The starting design was a nanobody against a Staphylococcus helix-turn-helix domain protein that binds the mecA promoter region. It sat with CDR3 draped over a target loop and the neighbouring helices, while CDR2 and part of the framework lay against an adjoining helical face. All structures and all verdicts on binding here came from computation, and none from measurement.

Target sequence: MDRQSFTDLIQTKFKMVRIEAGYTQDTMAQTIGLSKKTLVQIEKERVLPNWTTCISICALFRDSEVLNSTFGCDPLEIVSNNFKKSLCISKPCTNK

Starting nanobody: QVQLQESGGGSVQAGGSLKLSCAASGRTFSDYVVGWFRQAPGQDREFVATIDPDGDTLYADSVKGRFTISRDNAKNTGYLQMNSLKPEDTAVYYCAAWRPSDEPGRRPRKYWGQGTQVTVSS

Modelled complex:
């Protein structure tokens, strides 16, 4: 999965991950280190989340059923695999 | 404390319909999010749908357009109308409820039902 496709998937699932976690927009923004304005724009699909936001979502919501179902594996394995491909380190996603 | 009880599960042919109910007791849950999740044998539990206290709904892509979540706060009951059922919808369906958290980094207590089996035959 390339970085653009990964970023697009995080954007489209962003609200679902927040609702699943039980957070308001204010609480989610504070939890992941975004302004509420930026979070609202991401959920409206007007702004793509930046790379560090995508990594933060995968790390802080690693247990998310939405993310695990979307990626078919551990969300942190998706992040790691993007870097490991360029470093020739391979450990495949084991959850599908 | 909130106690949830699902009902309405059963067996149906592909293309059929079922309506699940989630009755809450112990406390009114008009300010709670109500959610439905499902788990097929050997698979992780999957998010299906939520409805917040204001009636805003959210659906997994796999069920969008076929399932409709609703709530009746007077009856303390949530509903999941499942239309155009497919064999891949076969799972145990769980109701859950929680209050949205206003505390960063702290997830709310989720209350879960026991689950109701839905089986869709081809």
């Amino acid at each position: 999965m390339d970085r653009q496709s990964f970023t697009d998937l995080i954007q489209t699932k962003f609200k679902m991950v927040r609702i699943e976690a039980g957070y308001t927009q204010d609480t989610m923004a504070q939890t992941i280190g975004l302004s509420k304005k930026t979070l609202v724009q991401i959920e409206k699909e007007r702004v793509l989340p930046n790379w560090t936001t995508c990594i933060s979502i995968c790390a802080l919501f690693r247990d998310s059923e939405v993310l695990n179902s979307t990626f078919g594996c551990d969300p942190l394995e998706i992040v790691s695999n993007n870097f490991k491909k360029s470093l020739c380190i391979s450990k495949p996603c084991t959850n599908k | 404390q909130v106690q949830l009880q699902e009902s309405g599960g059963g067996s149906v042919q592909a293309g059929g319909s079922l309506k699940l109910s989630c009755a809450a007791s112990g406390r009114t849950f008009s300010d709670y999010v109500v959610g439905w999740f499902r788990q097929a044998p050997g698979q992780d539990r999957e998010f299906v749908a939520t409805i917040d206290p204001d009636g805003d709904t959210l659906y997994a892509d796999s069920v969008k357009g076929r399932f409709t979540i609703s709530r009746d706060n007077a009856k303390n009951t949530g509903y999941l109308q499942m239309n155009s059922l497919k064999p891949e919808d076969t799972a145990v369906y769980y109701c859950a409820a929680w209050r949205p958290s206003d505390e960063p980094g702290r997830r709310p207590r989720k209350y879960w039902g026991q689950g109701t089996q839905v089986t869709v035959s081809s």

Residues are numbered sequentially along each chain, not by an antibody scheme. Each design carried one binder mutation and was compared with the parent sequence, meaning the best design up to that point.

The first design, Gly105Val, changed a CDR3 glycine whose backbone hydrogen-bonded to target Thr31. The predicted effect was negative. The nanobody could no longer be placed reliably, perhaps because a branched valine cannot adopt the backbone angles open to glycine.

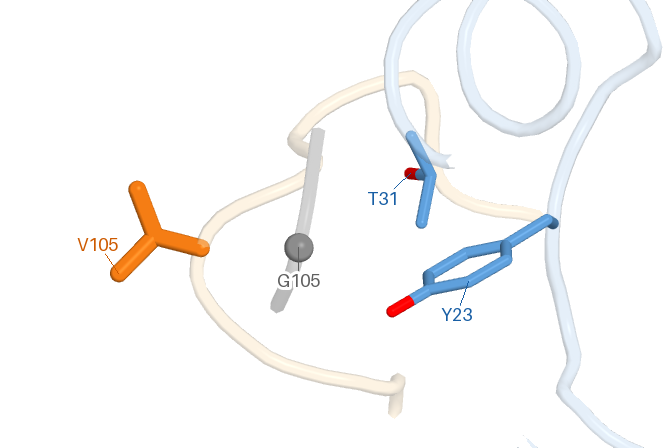
Gly105Val near target Tyr23 and Thr31, with the old residue gray, the new one orange and target residues blue. In every panel, a dashed line is a polar contact in that particular model; some don't hold up in repeat predictions, and the text doesn't count them.

Arg107Met replaced a CDR3 arginine that rested against target Tyr23 and Phe61, hydrogen-bonded to the Leu60 backbone and formed a salt bridge with Asp63. This had a strongly negative predicted effect, and the binding position became uncertain. Methionine offers a long nonpolar chain, but probably could not make up for the two polar links.

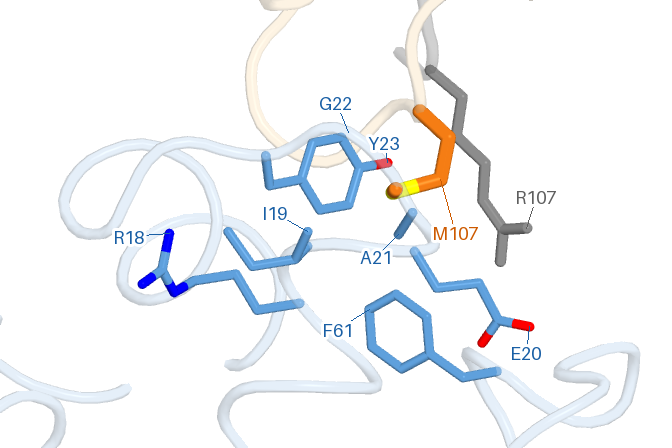
Arg107Met laid onto the parent's pose, with target Arg18 through Tyr23 and Phe61.

Next door, Pro108Gly removed a ring that lay against target Gly22. The predicted effect was negative here, with no dependable placement for the complex. Exchanging the most constrained residue for the most flexible may have loosened CDR3 as well as costing the contact.

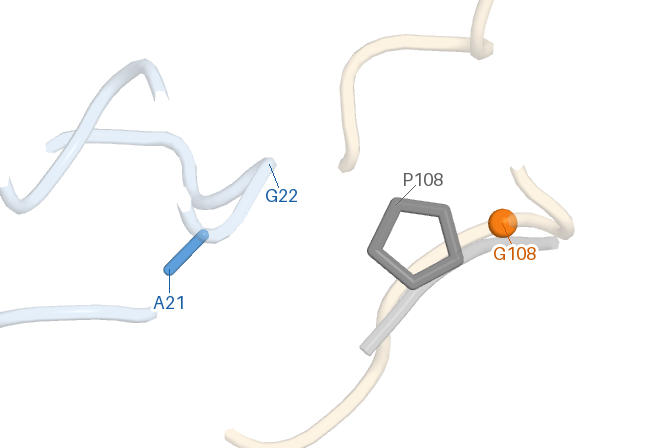
Pro108Gly laid onto the parent's pose, beside target Ala21 and Gly22.

In CDR2, Leu58Glu altered a side chain nestled against target Lys15, Met16 and Ile19. Its predicted effect was negative, and the model settled on no clear arrangement. Despite the nearby lysine, a carboxylate probably suited this largely nonpolar patch poorly.

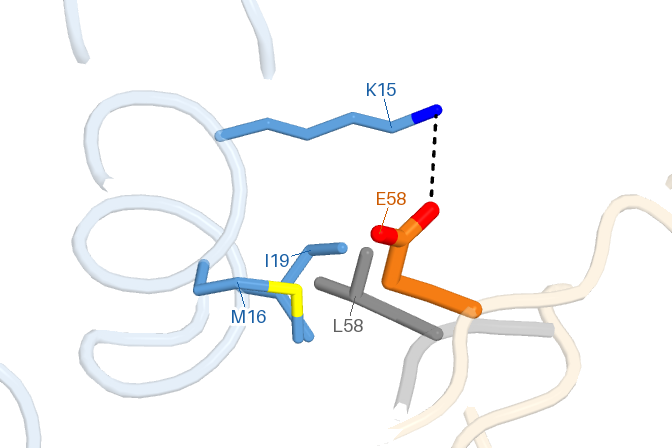
Leu58Glu with target Lys15, Met16 and Ile19.

Ser101Pro changed a CDR3 residue that touched target Tyr23 and used its backbone to hydrogen-bond with Thr27 and the Gly22 backbone. The predicted effect was sharply negative, leaving the docking in doubt. Proline lacks an amide hydrogen and restricts the chain, either of which could have disrupted those bonds.

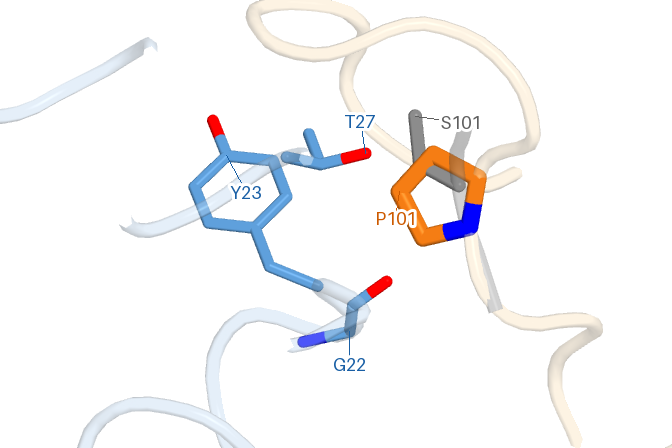
Ser101Pro laid onto the parent's pose, with target Gly22, Tyr23 and Thr27.

Arg107Asn returned to the arginine that linked target Tyr23, Leu60, Phe61 and Asp63. A large negative effect was predicted, again without a trustworthy complex. Asparagine can form hydrogen bonds but is short and neutral. Taken with methionine, it suggested that the site needed reach and positive charge together.

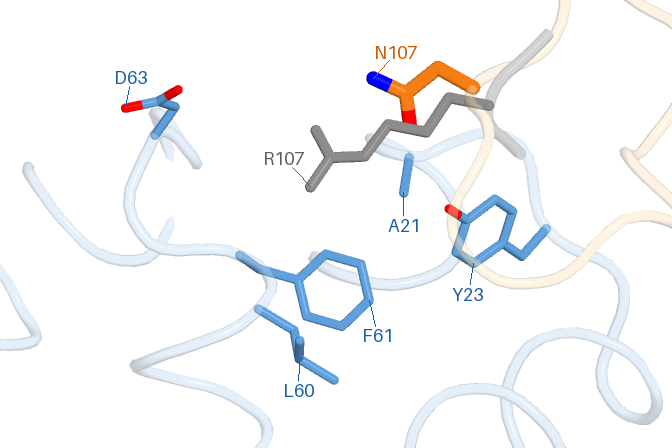
Arg107Asn with target Ala21, Tyr23, Leu60, Phe61 and Asp63.

Gly105Ser put a small polar side chain on the glycine bonded to target Thr31. The predicted effect came out negative. The serine made no consistent contact, although new backbone hydrogen bonds ran from binder Asp102 to target Thr27 and from binder Pro104 to target Tyr23. The loop appeared to have rearranged, and both substitutions here pointed to a turn that favored having no side chain.

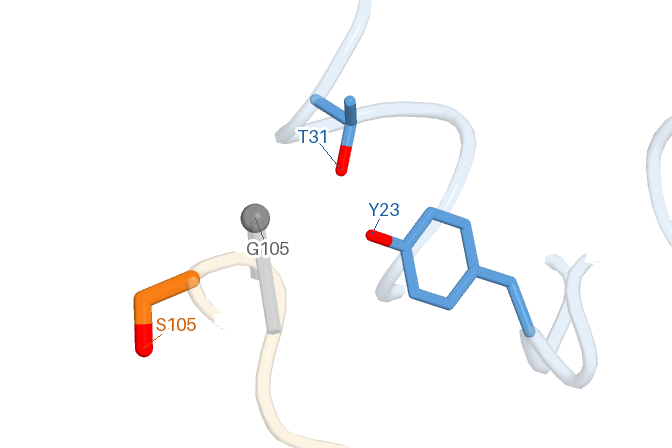
Gly105Ser near target Tyr23 and Thr31.

Asp56Phe exchanged the CDR2 aspartate paired with target Lys15 for an aromatic ring. The predicted effect was heavily negative, and no convincing binding mode emerged. Phenylalanine cannot form a salt bridge, and its bulk may have added to that loss.

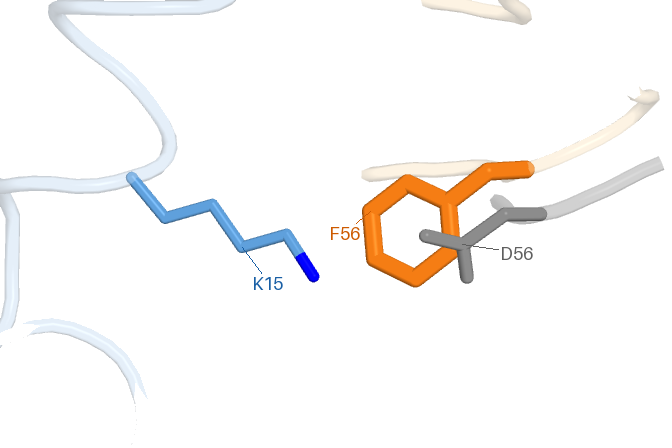
Asp56Phe beside target Lys15.

Leu58Trp enlarged the leucine lying on target Lys15, Met16 and Ile19. For this design the predicted effect was strongly negative, with the nanobody's position unresolved. The indole was probably too large, so this patch seemed to select for size as well as nonpolar character.

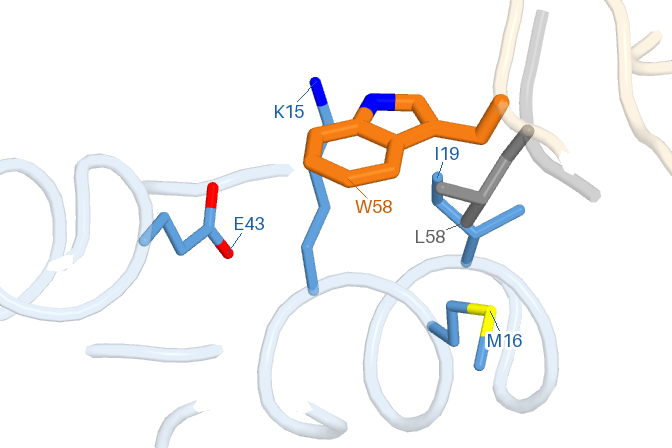
Leu58Trp with target Lys15, Met16, Ile19 and Glu43.

Pro108Ile placed a branched hydrophobic residue where proline had met target Gly22. The predicted effect was negative by a wide margin, and the complex was poorly defined. Since glycine had also fared worse, the proline's compact ring and its hold on the backbone were likely what mattered.

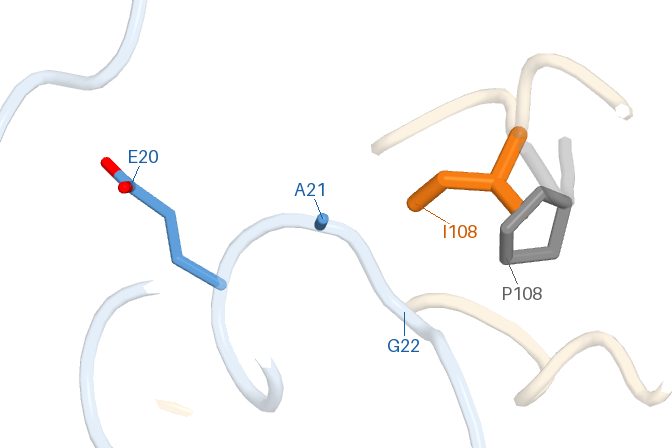
Pro108Ile with target Glu20, Ala21 and Gly22.

Asp52Glu added one methylene to a CDR2 residue that had no consistent contact with the target. The predicted effect was positive, and this design became the parent sequence. Glu52 reached target Ile19, while in CDR3 Arg106 gained a backbone hydrogen bond to target Tyr23 and Arg107 came against target Ala21. The extra length probably supplied packing while preserving the charge.

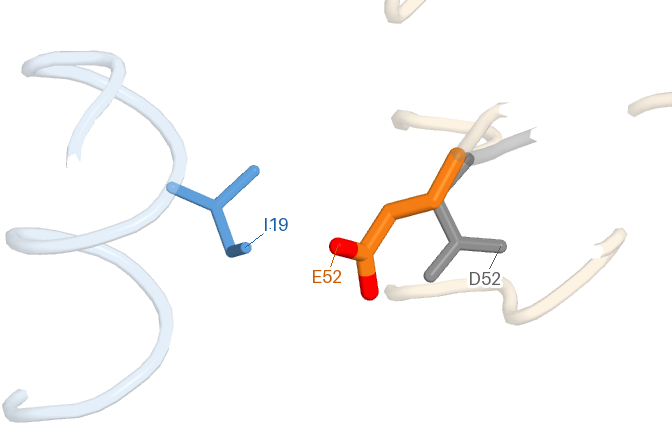
Asp52Glu beside target Ile19.

Glu52Thr then shortened and neutralized the side chain touching target Ile19. A strongly negative predicted effect followed, and the fit became unreliable. Lost reach alone seemed an incomplete explanation, because the short aspartate had been tolerated. The missing charge or threonine's branching may also have counted.

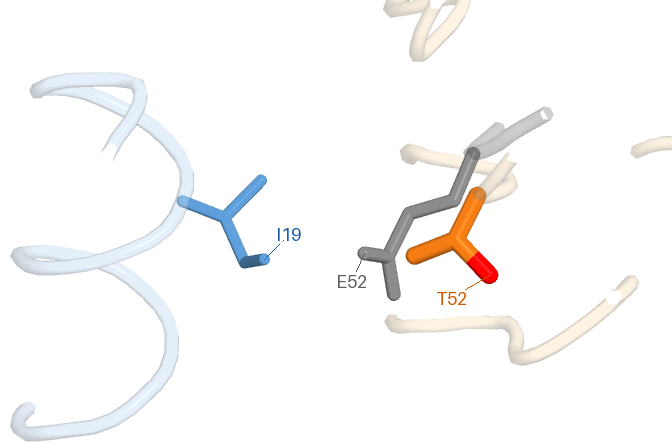
Glu52Thr beside target Ile19.

Asp102Glu lengthened a CDR3 residue that only grazed target Thr27. Its predicted effect was positive, so it joined Glu52 in the parent sequence. The glutamate still just brushed that threonine, and the contacts did not explain the gain.

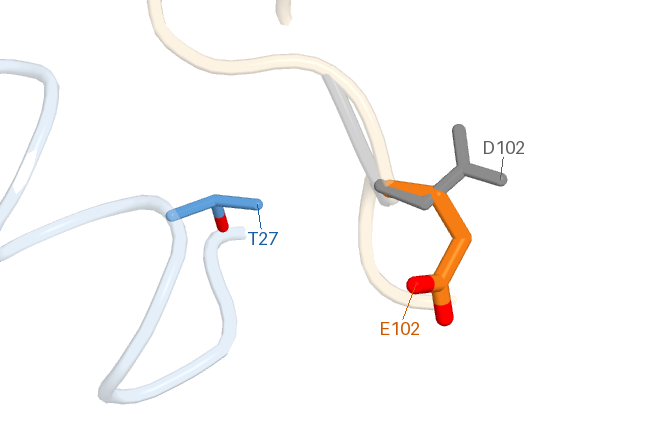
Asp102Glu near target Thr27.

Glu103Tyr changed the next CDR3 residue, which lay at the fringe of target Tyr23 and Thr27. The predicted effect was about neutral, and the parent sequence was kept. Tyrosine made the same marginal contacts, suggesting that this position contributed little with either side chain.

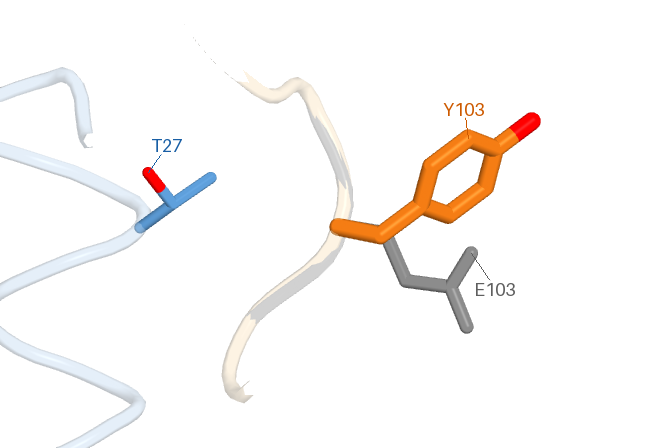
Glu103Tyr near target Thr27.

Tyr59Leu replaced a CDR2 ring that made only glancing contact with target Met16. The predicted effect was negligible, and the mutation was not carried forward. Leucine was just as peripheral, so the interface apparently did not depend on the ring.

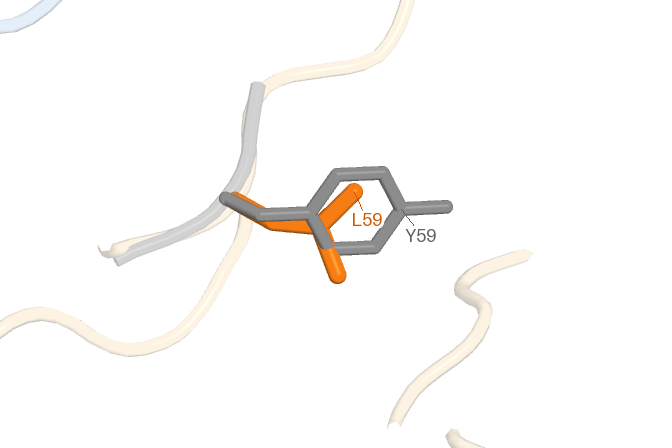
Tyr59Leu, with no target residue close enough to be drawn.

Pro100Leu altered a CDR3 proline that skimmed target Gly22 and Thr24. The predicted effect was positive, making this the new parent sequence. Leu100 settled against target Ile19, Gly22, Tyr23 and Thr24, although binder Arg107 lost its contact with target Ala21. The longer nonpolar side chain probably filled space that proline had left open where the target's helix runs into its loop.

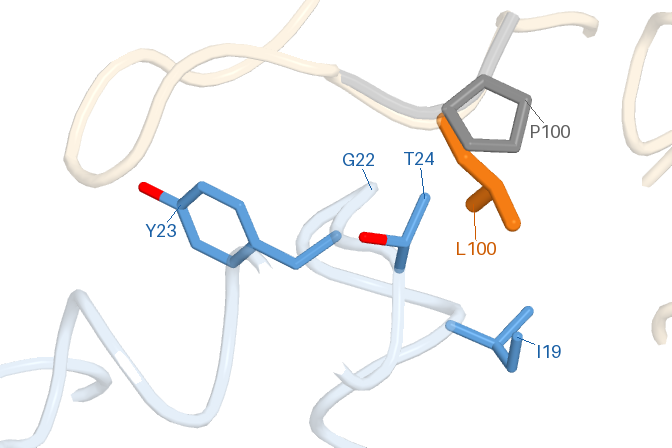
Pro100Leu with target Ile19, Gly22, Tyr23 and Thr24.

The best design overall thus combined Asp52Glu, Pro100Leu and Asp102Glu. Its predicted binding was far better than that of the start, with a confidently modelled interface in which Glu52 also formed a salt bridge with target Lys15.

Final nanobody: QVQLQESGGGSVQAGGSLKLSCAASGRTFSDYVVGWFRQAPGQDREFVATIEPDGDTLYADSVKGRFTISRDNAKNTGYLQMNSLKPEDTAVYYCAAWRLSEEPGRRPRKYWGQGTQVTVSS

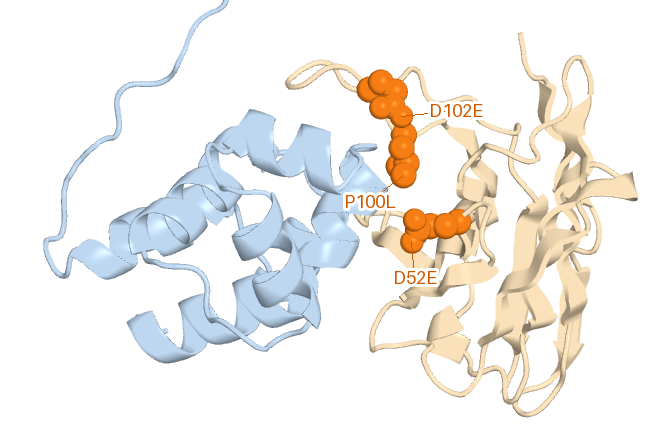
The whole final complex, with the target pale blue, the binder pale orange and the side chains that differ from the start as orange spheres.

On the target's helical face, the predictions favored moderately sized nonpolar side chains bordered by acids: binder Leu58 over target Met16 and Ile19, and binder Glu52 and Asp56 toward target Lys15. At the target's Gly22 to Thr24 loop, they favored a leucine at binder position 100 and a CDR3 that kept Ser101, Gly105 and Pro108, apparently for its shape and backbone hydrogen bonds. Binder position 107 did best as arginine, long and charged enough to lie on target Tyr23 and Phe61 while pairing with Asp63. The final model also had binder Phe47 on target Met16 and Val66, binder Trp98 on target Ile19 and Glu20, and salt bridges from binder Arg45 and Asp61 to target Glu65 and Lys13 respectively, though none of these was tested by mutation.

The predictions argued against neutralizing binder positions 52, 56 or 107, putting an acid or a large ring at 58, introducing proline at 101, adding a side chain at 105, or replacing Pro108. Binder positions 59 and 103 each tolerated the one change tried. Every predicted gain came from lengthening a residue that had made little or no contact, while the established contacts were best left in place.